Scientist: The target is a glyoxalase-like domain-containing protein: MHKSRLGDLVIDCQGGNIDDHAAFWAGALGRTVEEKPKSPRYRRLYGKEGEIGILLQLVEHAPRVHLDIEADNPDREVERLETLGATIVSKLDRWTVMQATSGHRFCVVHPQLPGFEDAATEWDT

The starting minibinder is: MTFKEALRAAVRFVMENGSGMTQQEKAQLIEKIFDDLAEEYGDDEEEYYEAEDLLNEVLWYLVDNQ

A model of the two together, with the target as the first chain:
């Protein structure tokens, strides 16, 4: 038994200045950029309560969007997703990169955003 | 030596001497080295974040270059 939910929608930005990317996407989406970010590679965009989390990430690959699935037990979530046909691309303690049957890469991570326990789906099978 | 400098040296060693290892195996080893170094160096929050940033850069490089 474990829980999981959709966490962040991650905007993968190929190179450039992450603050410029954040300014554009915050303006486009009516969101605000996190203040005093600690990472040179990530920027969070804050929206209204209940909106999906949005995180920008500097990447070297071509621009795309990927989803983060949050799980209280990432290993069990990875196993569940494999039964749906996903495959593991890279499995680390900090995250697992998977590929969906549609060909899209996505990540399984530990809970990052508030409200996990209230929003998460419980899986028993 | 700072946490980041210690991590960078370990990463260099793994990359230069790990020719028989997959990128996944290298990434897992570097994760473990980071955790071990954090026990020795990890009391300074700013040093921790600087080293963690390098860790994340390296891990994503290895994922992207499998």
């Amino acid at each position: 038994m474990h829980k999981s939910r959709l966490g962040d929608l991650v905007i993968d930005c190929q190179g450039g200045n992450i603050d410029d990317h954040a300014a554009f996407w915050a303006g486009a989406l009516g969101r605000t950029v996190e203040e005093k970010p600690k990472s040179p590679r990530y920027r969070r965009l804050y929206g209204k309560e209940g909106e999906i989390g949005i995180l920008l990430q500097l990447v070297e690959h071509a621009p795309r969007v990927h989803l983060d699935i949050e799980a209280d037990n990432p290993d069990r979530e990875v196993e569940r997703l494999e039964t749906l046909g996903a495959t593991i691309v890279s499995k680390l303690d900090r995250w697992t990169v998977m590929q969906a049957t549609s060909g899209h890469r996505f990540c399984v991570v530990h809970p990052q955003l508030p409200g996990f326990e209230d929003a998460a789906t419980e899986w028993d099978t | 030596m700072t946490f980041k400098e210690a991590l960078r040296a370990a990463v260099r060693f793994v990359m230069e001497n790990g020719s028989g290892m997959t990128q996944q195996e290298k990434a897992q080893l570097i994760e473990k080295i980071f955790d071990d170094l954090a026990e020795e160096y990890g009391d300074d929050e700013e040093e921790y974040y600087e080293a963690e940033d390098l860790l994340n850069e390296v891990l994503w490089y290895l994922v992207d270059n499998q």

Colleague: All the structures and binding outcomes here are predictions, with no measurements behind them.

Scientist: How does the binder mutant Q28F/Q66M affect the favourability of binding?

Colleague: It is predicted to go down, so the starting design stays. Binder Q28 and Q66 hydrogen-bond to the target backbone at K91 and V89, respectively, and both bonds are lost. F28 only grazes the target, while M66, at the binder's tail, lies against target H66, V97 and R105 and makes a backbone hydrogen bond to H61. These contacts apparently don't repay the loss.

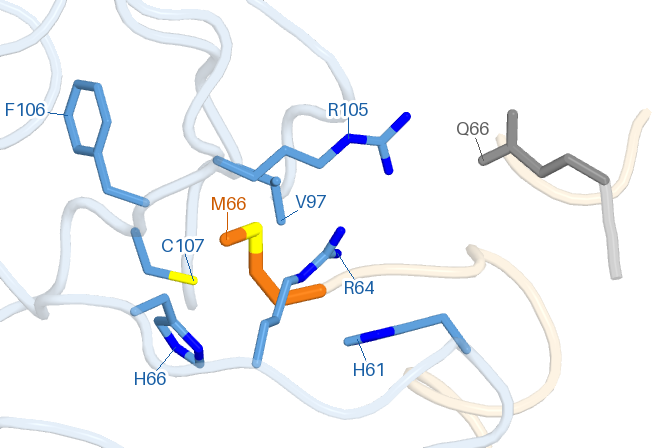
Q66M near target H61, H66, V97 and R105, with the old binder laid onto the new pose, the old side chain gray, the new one orange and target residues blue. Each close-up shows one of several predicted models, with close polar atoms joined by dashes; the text counts only contacts that most of the models share.

Scientist: Is Q24N/N56V harmful or helpful to the complex?

Colleague: Helpful, by prediction, and it becomes the running best. In helix 2, the shorter N24 keeps the hydrogen bonds to target S90 and the K91 backbone. In helix 3, N56 rests only on target W95, whereas V56 also meets R41 and Y42. Binder D53 gains a salt bridge to target R41. Valine plausibly suits those aromatic neighbours, though neither mutation is tested alone.

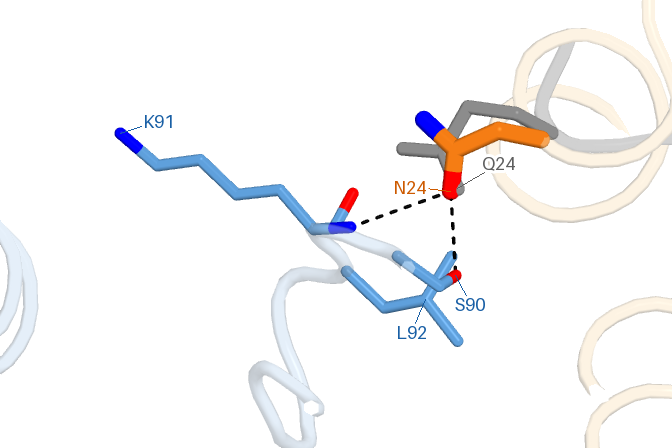
Q24N beside target S90, K91 and L92.

Scientist: True or false: D36K/E57M would outperform the running best.

Colleague: True, it is expected to, and both mutations carry forward. Binder position 36 makes no lasting contact either way. E57 forms a salt bridge with target R41 but sits near the negative E60; neutral M57 only brushes them. Binder D53 adds a backbone hydrogen bond to target R41, and binder W60 bonds to target Q57. Relief of charge repulsion may contribute.

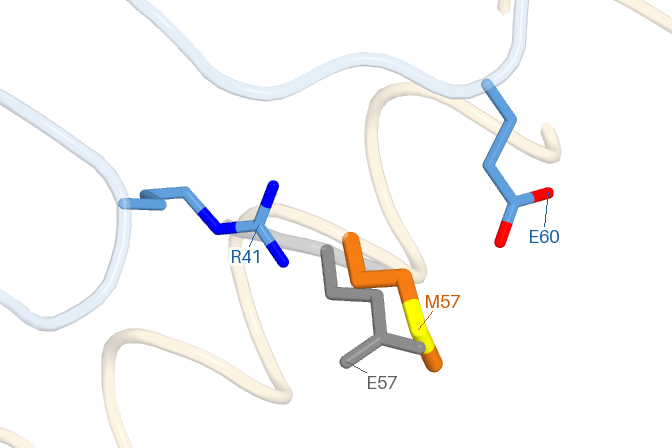
E57M beside target R41 and E60.

Scientist: I only have budget for mutants that improve binding. Does Q28I/E31K qualify?

Colleague: It doesn't; predicted binding falls sharply, and no reliable bound arrangement emerges. In the running best, E31 in helix 2 hydrogen-bonds to the backbone of target D93 and R94 and pairs with R94's charge. Lysine would reverse that attraction, and isoleucine cannot make Q28's bond to target K91. Either could matter.

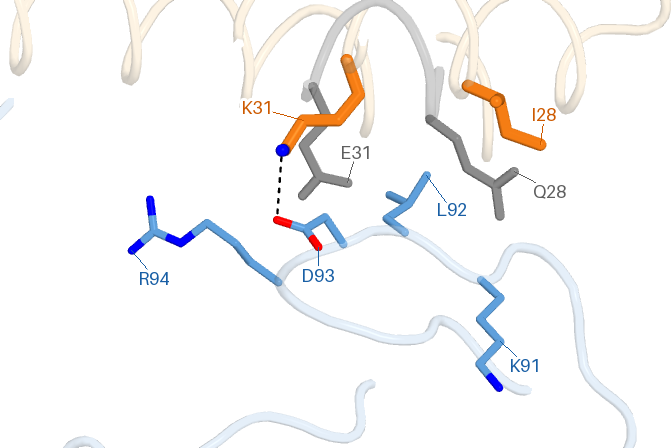
Q28I/E31K near target K91, L92, D93 and R94.

Scientist: What does N24E/W60Y do to the favourability of binding?

Colleague: It lowers it, as modelled. Binder E24 keeps the bond to the target K91 backbone but loses the one to S90. Binder W60 nestles against target W95, V97 and C107, whereas Y60 moves to Q57, V59 and H61, hydrogen-bonding to the histidine. Leaving that hydrophobic patch may be costly. The salt bridge from binder E45 to target K38 also disappears.

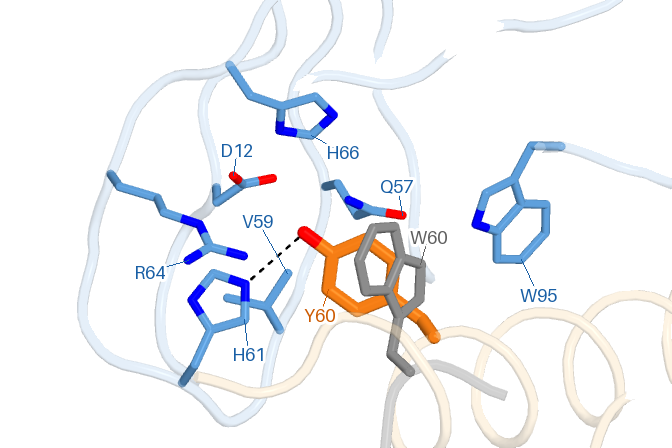
W60Y among target Q57, V59, H61 and W95.

Scientist: Does Y49S/D53Y help or harm the complex?

Colleague: It is predicted to do considerable harm. Both positions are in helix 3, facing a positively charged target loop. Y53 touches target P40 and R41 but lacks aspartate's salt bridge and backbone hydrogen bond to R41. S49 trades tyrosine's packing against target K38 for a bond to its backbone, and binder E45 loses K38 too. Weaker charge pairing is a likely explanation.

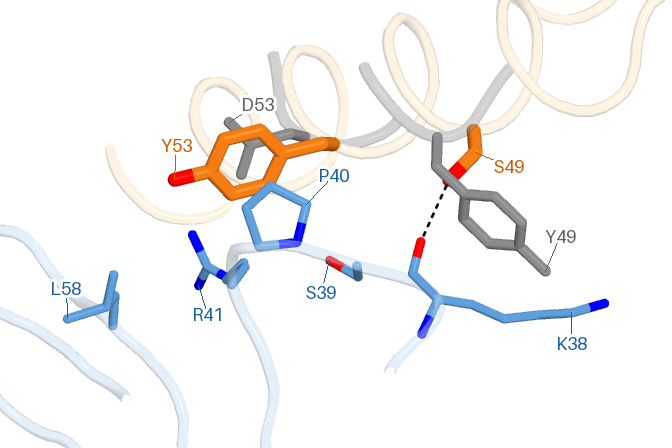
Y49S/D53Y along target K38, S39, P40 and R41.

Scientist: True or false: V56I/Q66F would beat the running best.

Colleague: False, it is expected to underperform. I56 keeps target W95 but exchanges R41 for Y42. F66 leans on target H61 and R105, giving up glutamine's bond to the V89 backbone. Binder N24 and E45 also lose their bonds to target S90 and K38. As with methionine, a greasier tail brings no evident benefit, though both cases include another mutation.

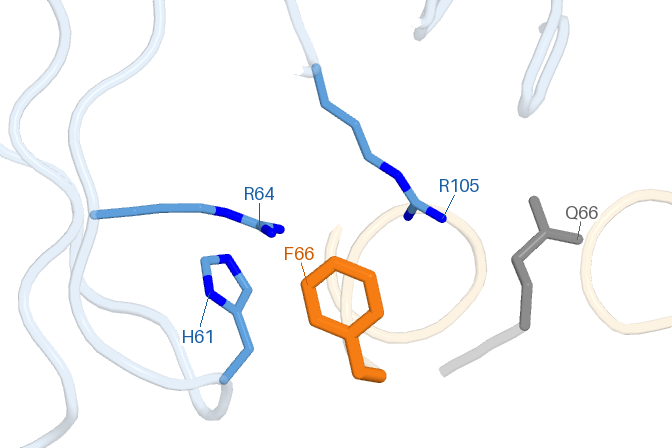
Q66F near target H61, R64 and R105, with the old binder laid onto the new pose.

Scientist: Does F34I/D35P/D53S earn a place in my budget?

Colleague: No, computed binding drops steeply. Binder F34 lies against target R94, and binder D35 forms a salt bridge with it. I34 hardly reaches that arginine, and P35 loses contact and may distort helix 2. S53 stays beside target P40 and R41 without the charge pairing. A new salt bridge from binder E52 to target R94 seems too little compensation.

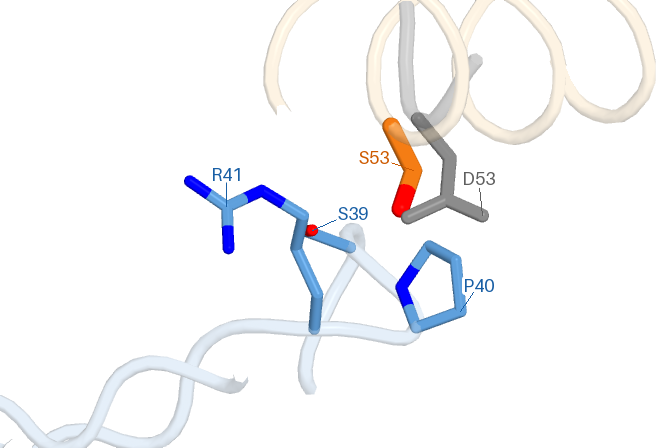
D53S beside target S39, P40 and R41.

Scientist: How does binding respond to F34W/E50F?

Colleague: It becomes much less favourable in the prediction. W34 rests on target R94 as phenylalanine does, and binder position 50 only skims target P40 before and after. The contacts don't explain this result.

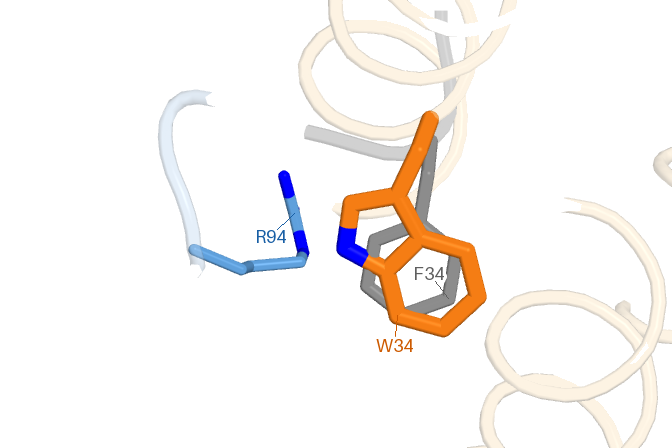
F34W beside target R94.

Scientist: Is E31D/E50T helpful or harmful?

Colleague: Very harmful, by prediction, and the binder cannot be placed with confidence. Binder E50 has little contact to lose, so suspicion falls on position 31. Aspartate keeps the charge but is a carbon shorter, perhaps too short to reach both the target's D93–R94 backbone and the R94 side chain. Still, E50T could contribute, since threonine is less comfortable in a helix.

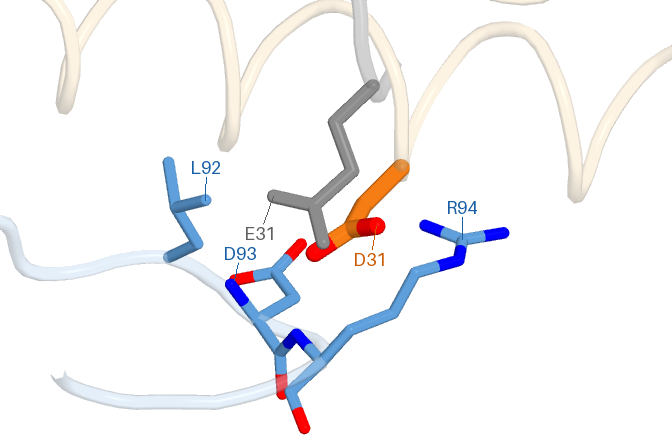
E31D near target L92, D93 and R94, with the mutant laid onto the earlier design's pose.

Scientist: True or false: D35E/V63W would bind better than the running best.

Colleague: False, it is expected to do far worse, with no trustworthy model of the complex. Binder V63 sits against target S90 and V97, where tryptophan may be too bulky. Binder D35 pairs with target R94 close to the negative D93, so lengthening it could upset that balance. Their effects can't be separated.

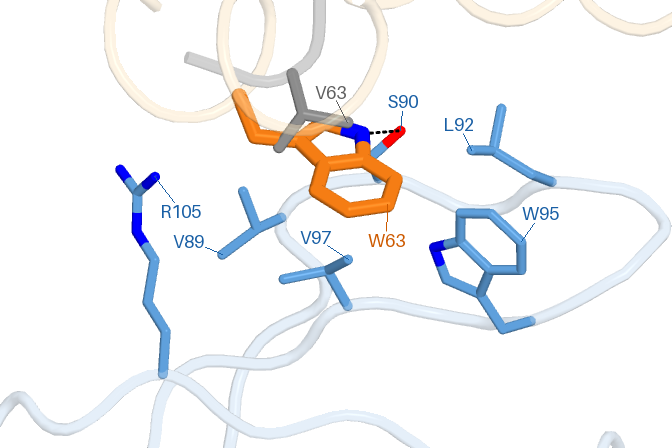
V63W among target V89, S90, L92, W95 and V97.

Scientist: Would F34D/Y49W/V56I qualify as an improvement worth paying for?

Colleague: It wouldn't; predicted binding is far weaker, and the new contacts are uncertain. In the running best, F34 and Y49 lie against target R94 and K38, and V56 against R41 and W95. Aspartate removes an aromatic surface that suits arginine, while the other mutations add bulk. Any of these might spoil the fit.

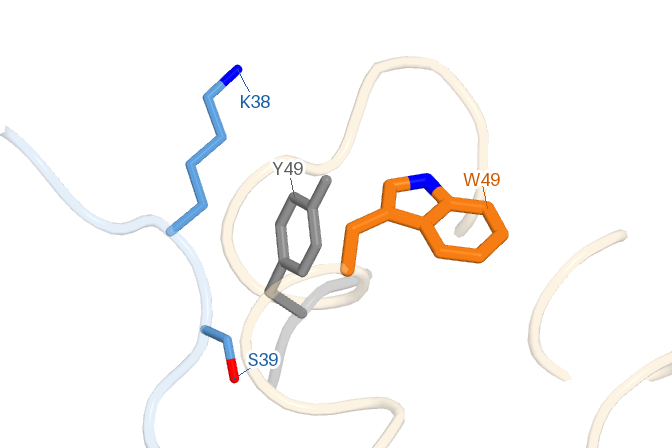
Y49W near target K38 and S39, with the mutant laid onto the earlier design's pose.

Scientist: How is the favourability of binding affected by Q28M/L59G/D64I?

Colleague: It goes down a long way, as computed. M28 loses the bond to the target K91 backbone. G59 gives up nearly all of leucine's contact with target L92 and W95, and glycine may loosen helix 3. I64 touches target H61 and has a backbone hydrogen bond to R105, but forfeits aspartate's salt bridge to that arginine. The cost may be shared.

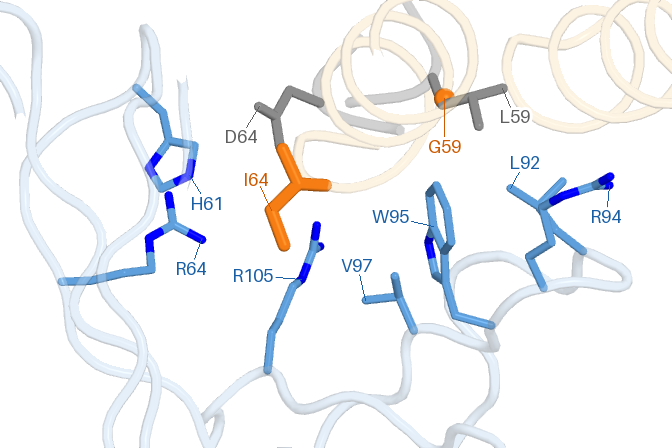
L59G/D64I near target H61, L92, W95 and R105.

Scientist: Would E31Y/M57L harm the complex or help it?

Colleague: The predicted harm is large, and no dependable placement remains. Binder M57 is only at the fringe of target R41 and E60, and leucine is a conservative replacement. Y31 seems the likelier cause, putting a bulky neutral ring where glutamate grips the target's D93–R94 loop.

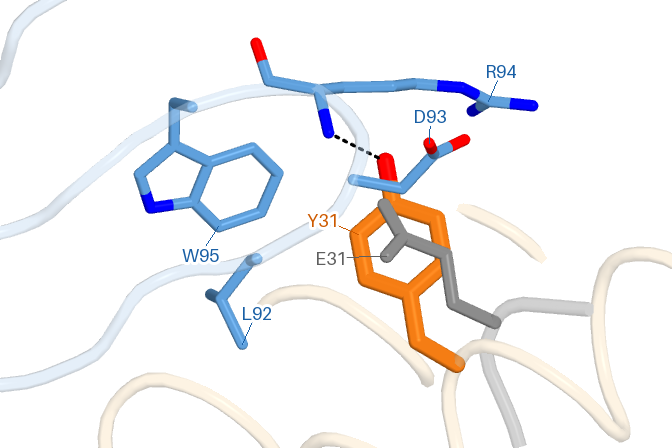
E31Y near target L92, D93, R94 and W95.

Scientist: True or false: E31A/V56L/L59Q would outperform the running best.

Colleague: False, it is expected to fall far behind, with its bound position unresolved. Alanine cannot make any of binder E31's side-chain bonds. L56 changes the shape presented to target W95, and Q59 brings a polar amide to the hydrophobic target pair L92 and W95. This fits a need for E31 without isolating it.

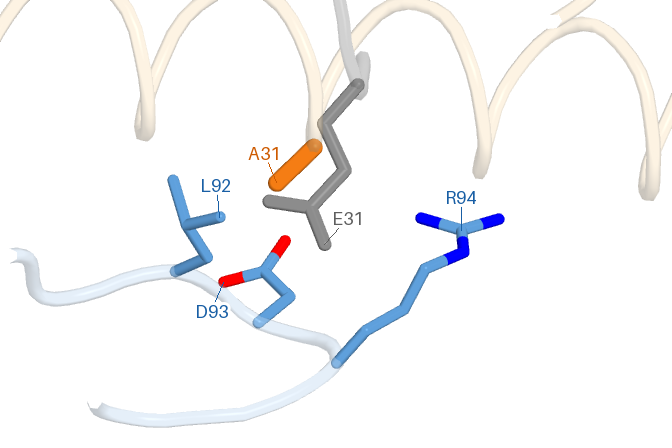
E31A near target L92, D93 and R94, with the mutant laid onto the earlier design's pose.

Scientist: If I fund only better binders, does Q28K/F34I/D53E make the cut?

Colleague: No, modelled binding is much weaker. K28 loses glutamine's bond to the target K91 backbone, and I34 loses hold of target R94. E53 keeps its charge yet bonds to target S39 instead of pairing with R41, which suggests that length matters there. Binder E45 also parts from target K38.

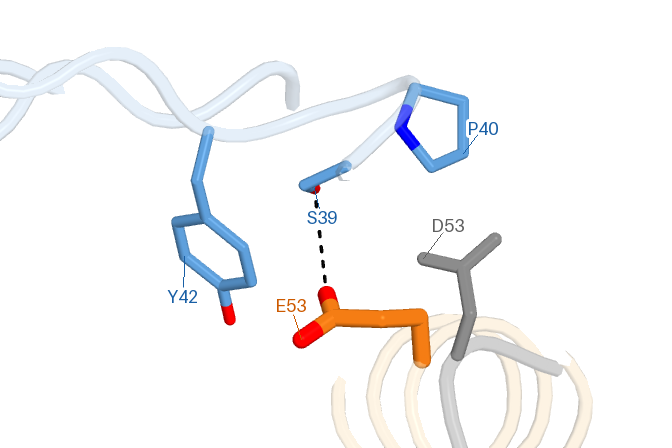
D53E near target S39, P40 and Y42, with the old binder laid onto the new pose.

Scientist: What happens to the favourability of binding with A6K/L55F/L59A?

Colleague: It is predicted to go up, making this the running best. K6, in helix 1, has no lasting target contact, just like alanine. F55 takes over leucine's contact with target R94, where a ring may suit arginine's flat, charged end. A59 keeps target W95 but loses L92, and unlike glycine it favours a helix. Binder Y49 and V56 gain contact with target S39 and Y42, respectively, while binder W60 loses target W95. No single mutation can take the credit.

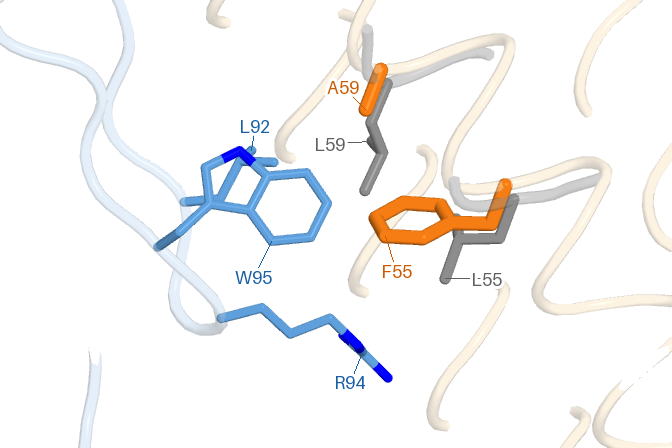
L55F/L59A beside target L92, R94 and W95.

Scientist: Which design is best overall?

Colleague: The one carrying A6K/Q24N/D36K/L55F/N56V/E57M/L59A, which has a confidently modelled interface and is predicted to bind far better than the start: MTFKEKLRAAVRFVMENGSGMTQNEKAQLIEKIFDKLAEEYGDDEEEYYEAEDLFVMVAWYLVDNQ

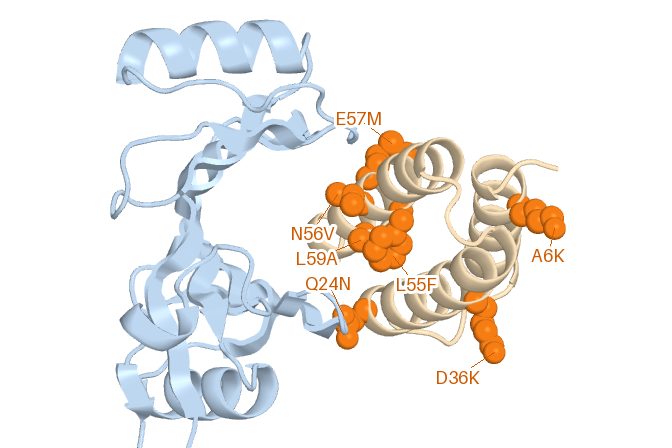
The final complex, with the target pale blue, the binder pale orange and side chains that differ from the start as orange spheres.

Scientist: So what does this target want from a binder?

Colleague: On helix 2, the predictions favour amides at 24 and 28 to hydrogen-bond with target S90 and the K91 backbone, and glutamate at 31 for the target's D93–R94 loop. They favour surrounding target R94 with acids and rings: binder E31, D35, F34 and, from helix 3, F55.

Further along that face, they favour binder V56, A59, W60 and V63 over the largely hydrophobic surface around target Y42, W95, V97 and C107. At its edges, binder E45, D53 and D64 pair with target K38, R41 and R105, binder Y49 lies against target K38, and binder Q66 bonds to the target V89 backbone.

Because the mutations come in groups, each warning is an inference. The predictions argue against replacing binder Q28, E31, F34 or D53, even swapping one acid for another, against proline or glycine in the contacting helices, and against trading a hydrogen bond to the target backbone for hydrophobic bulk.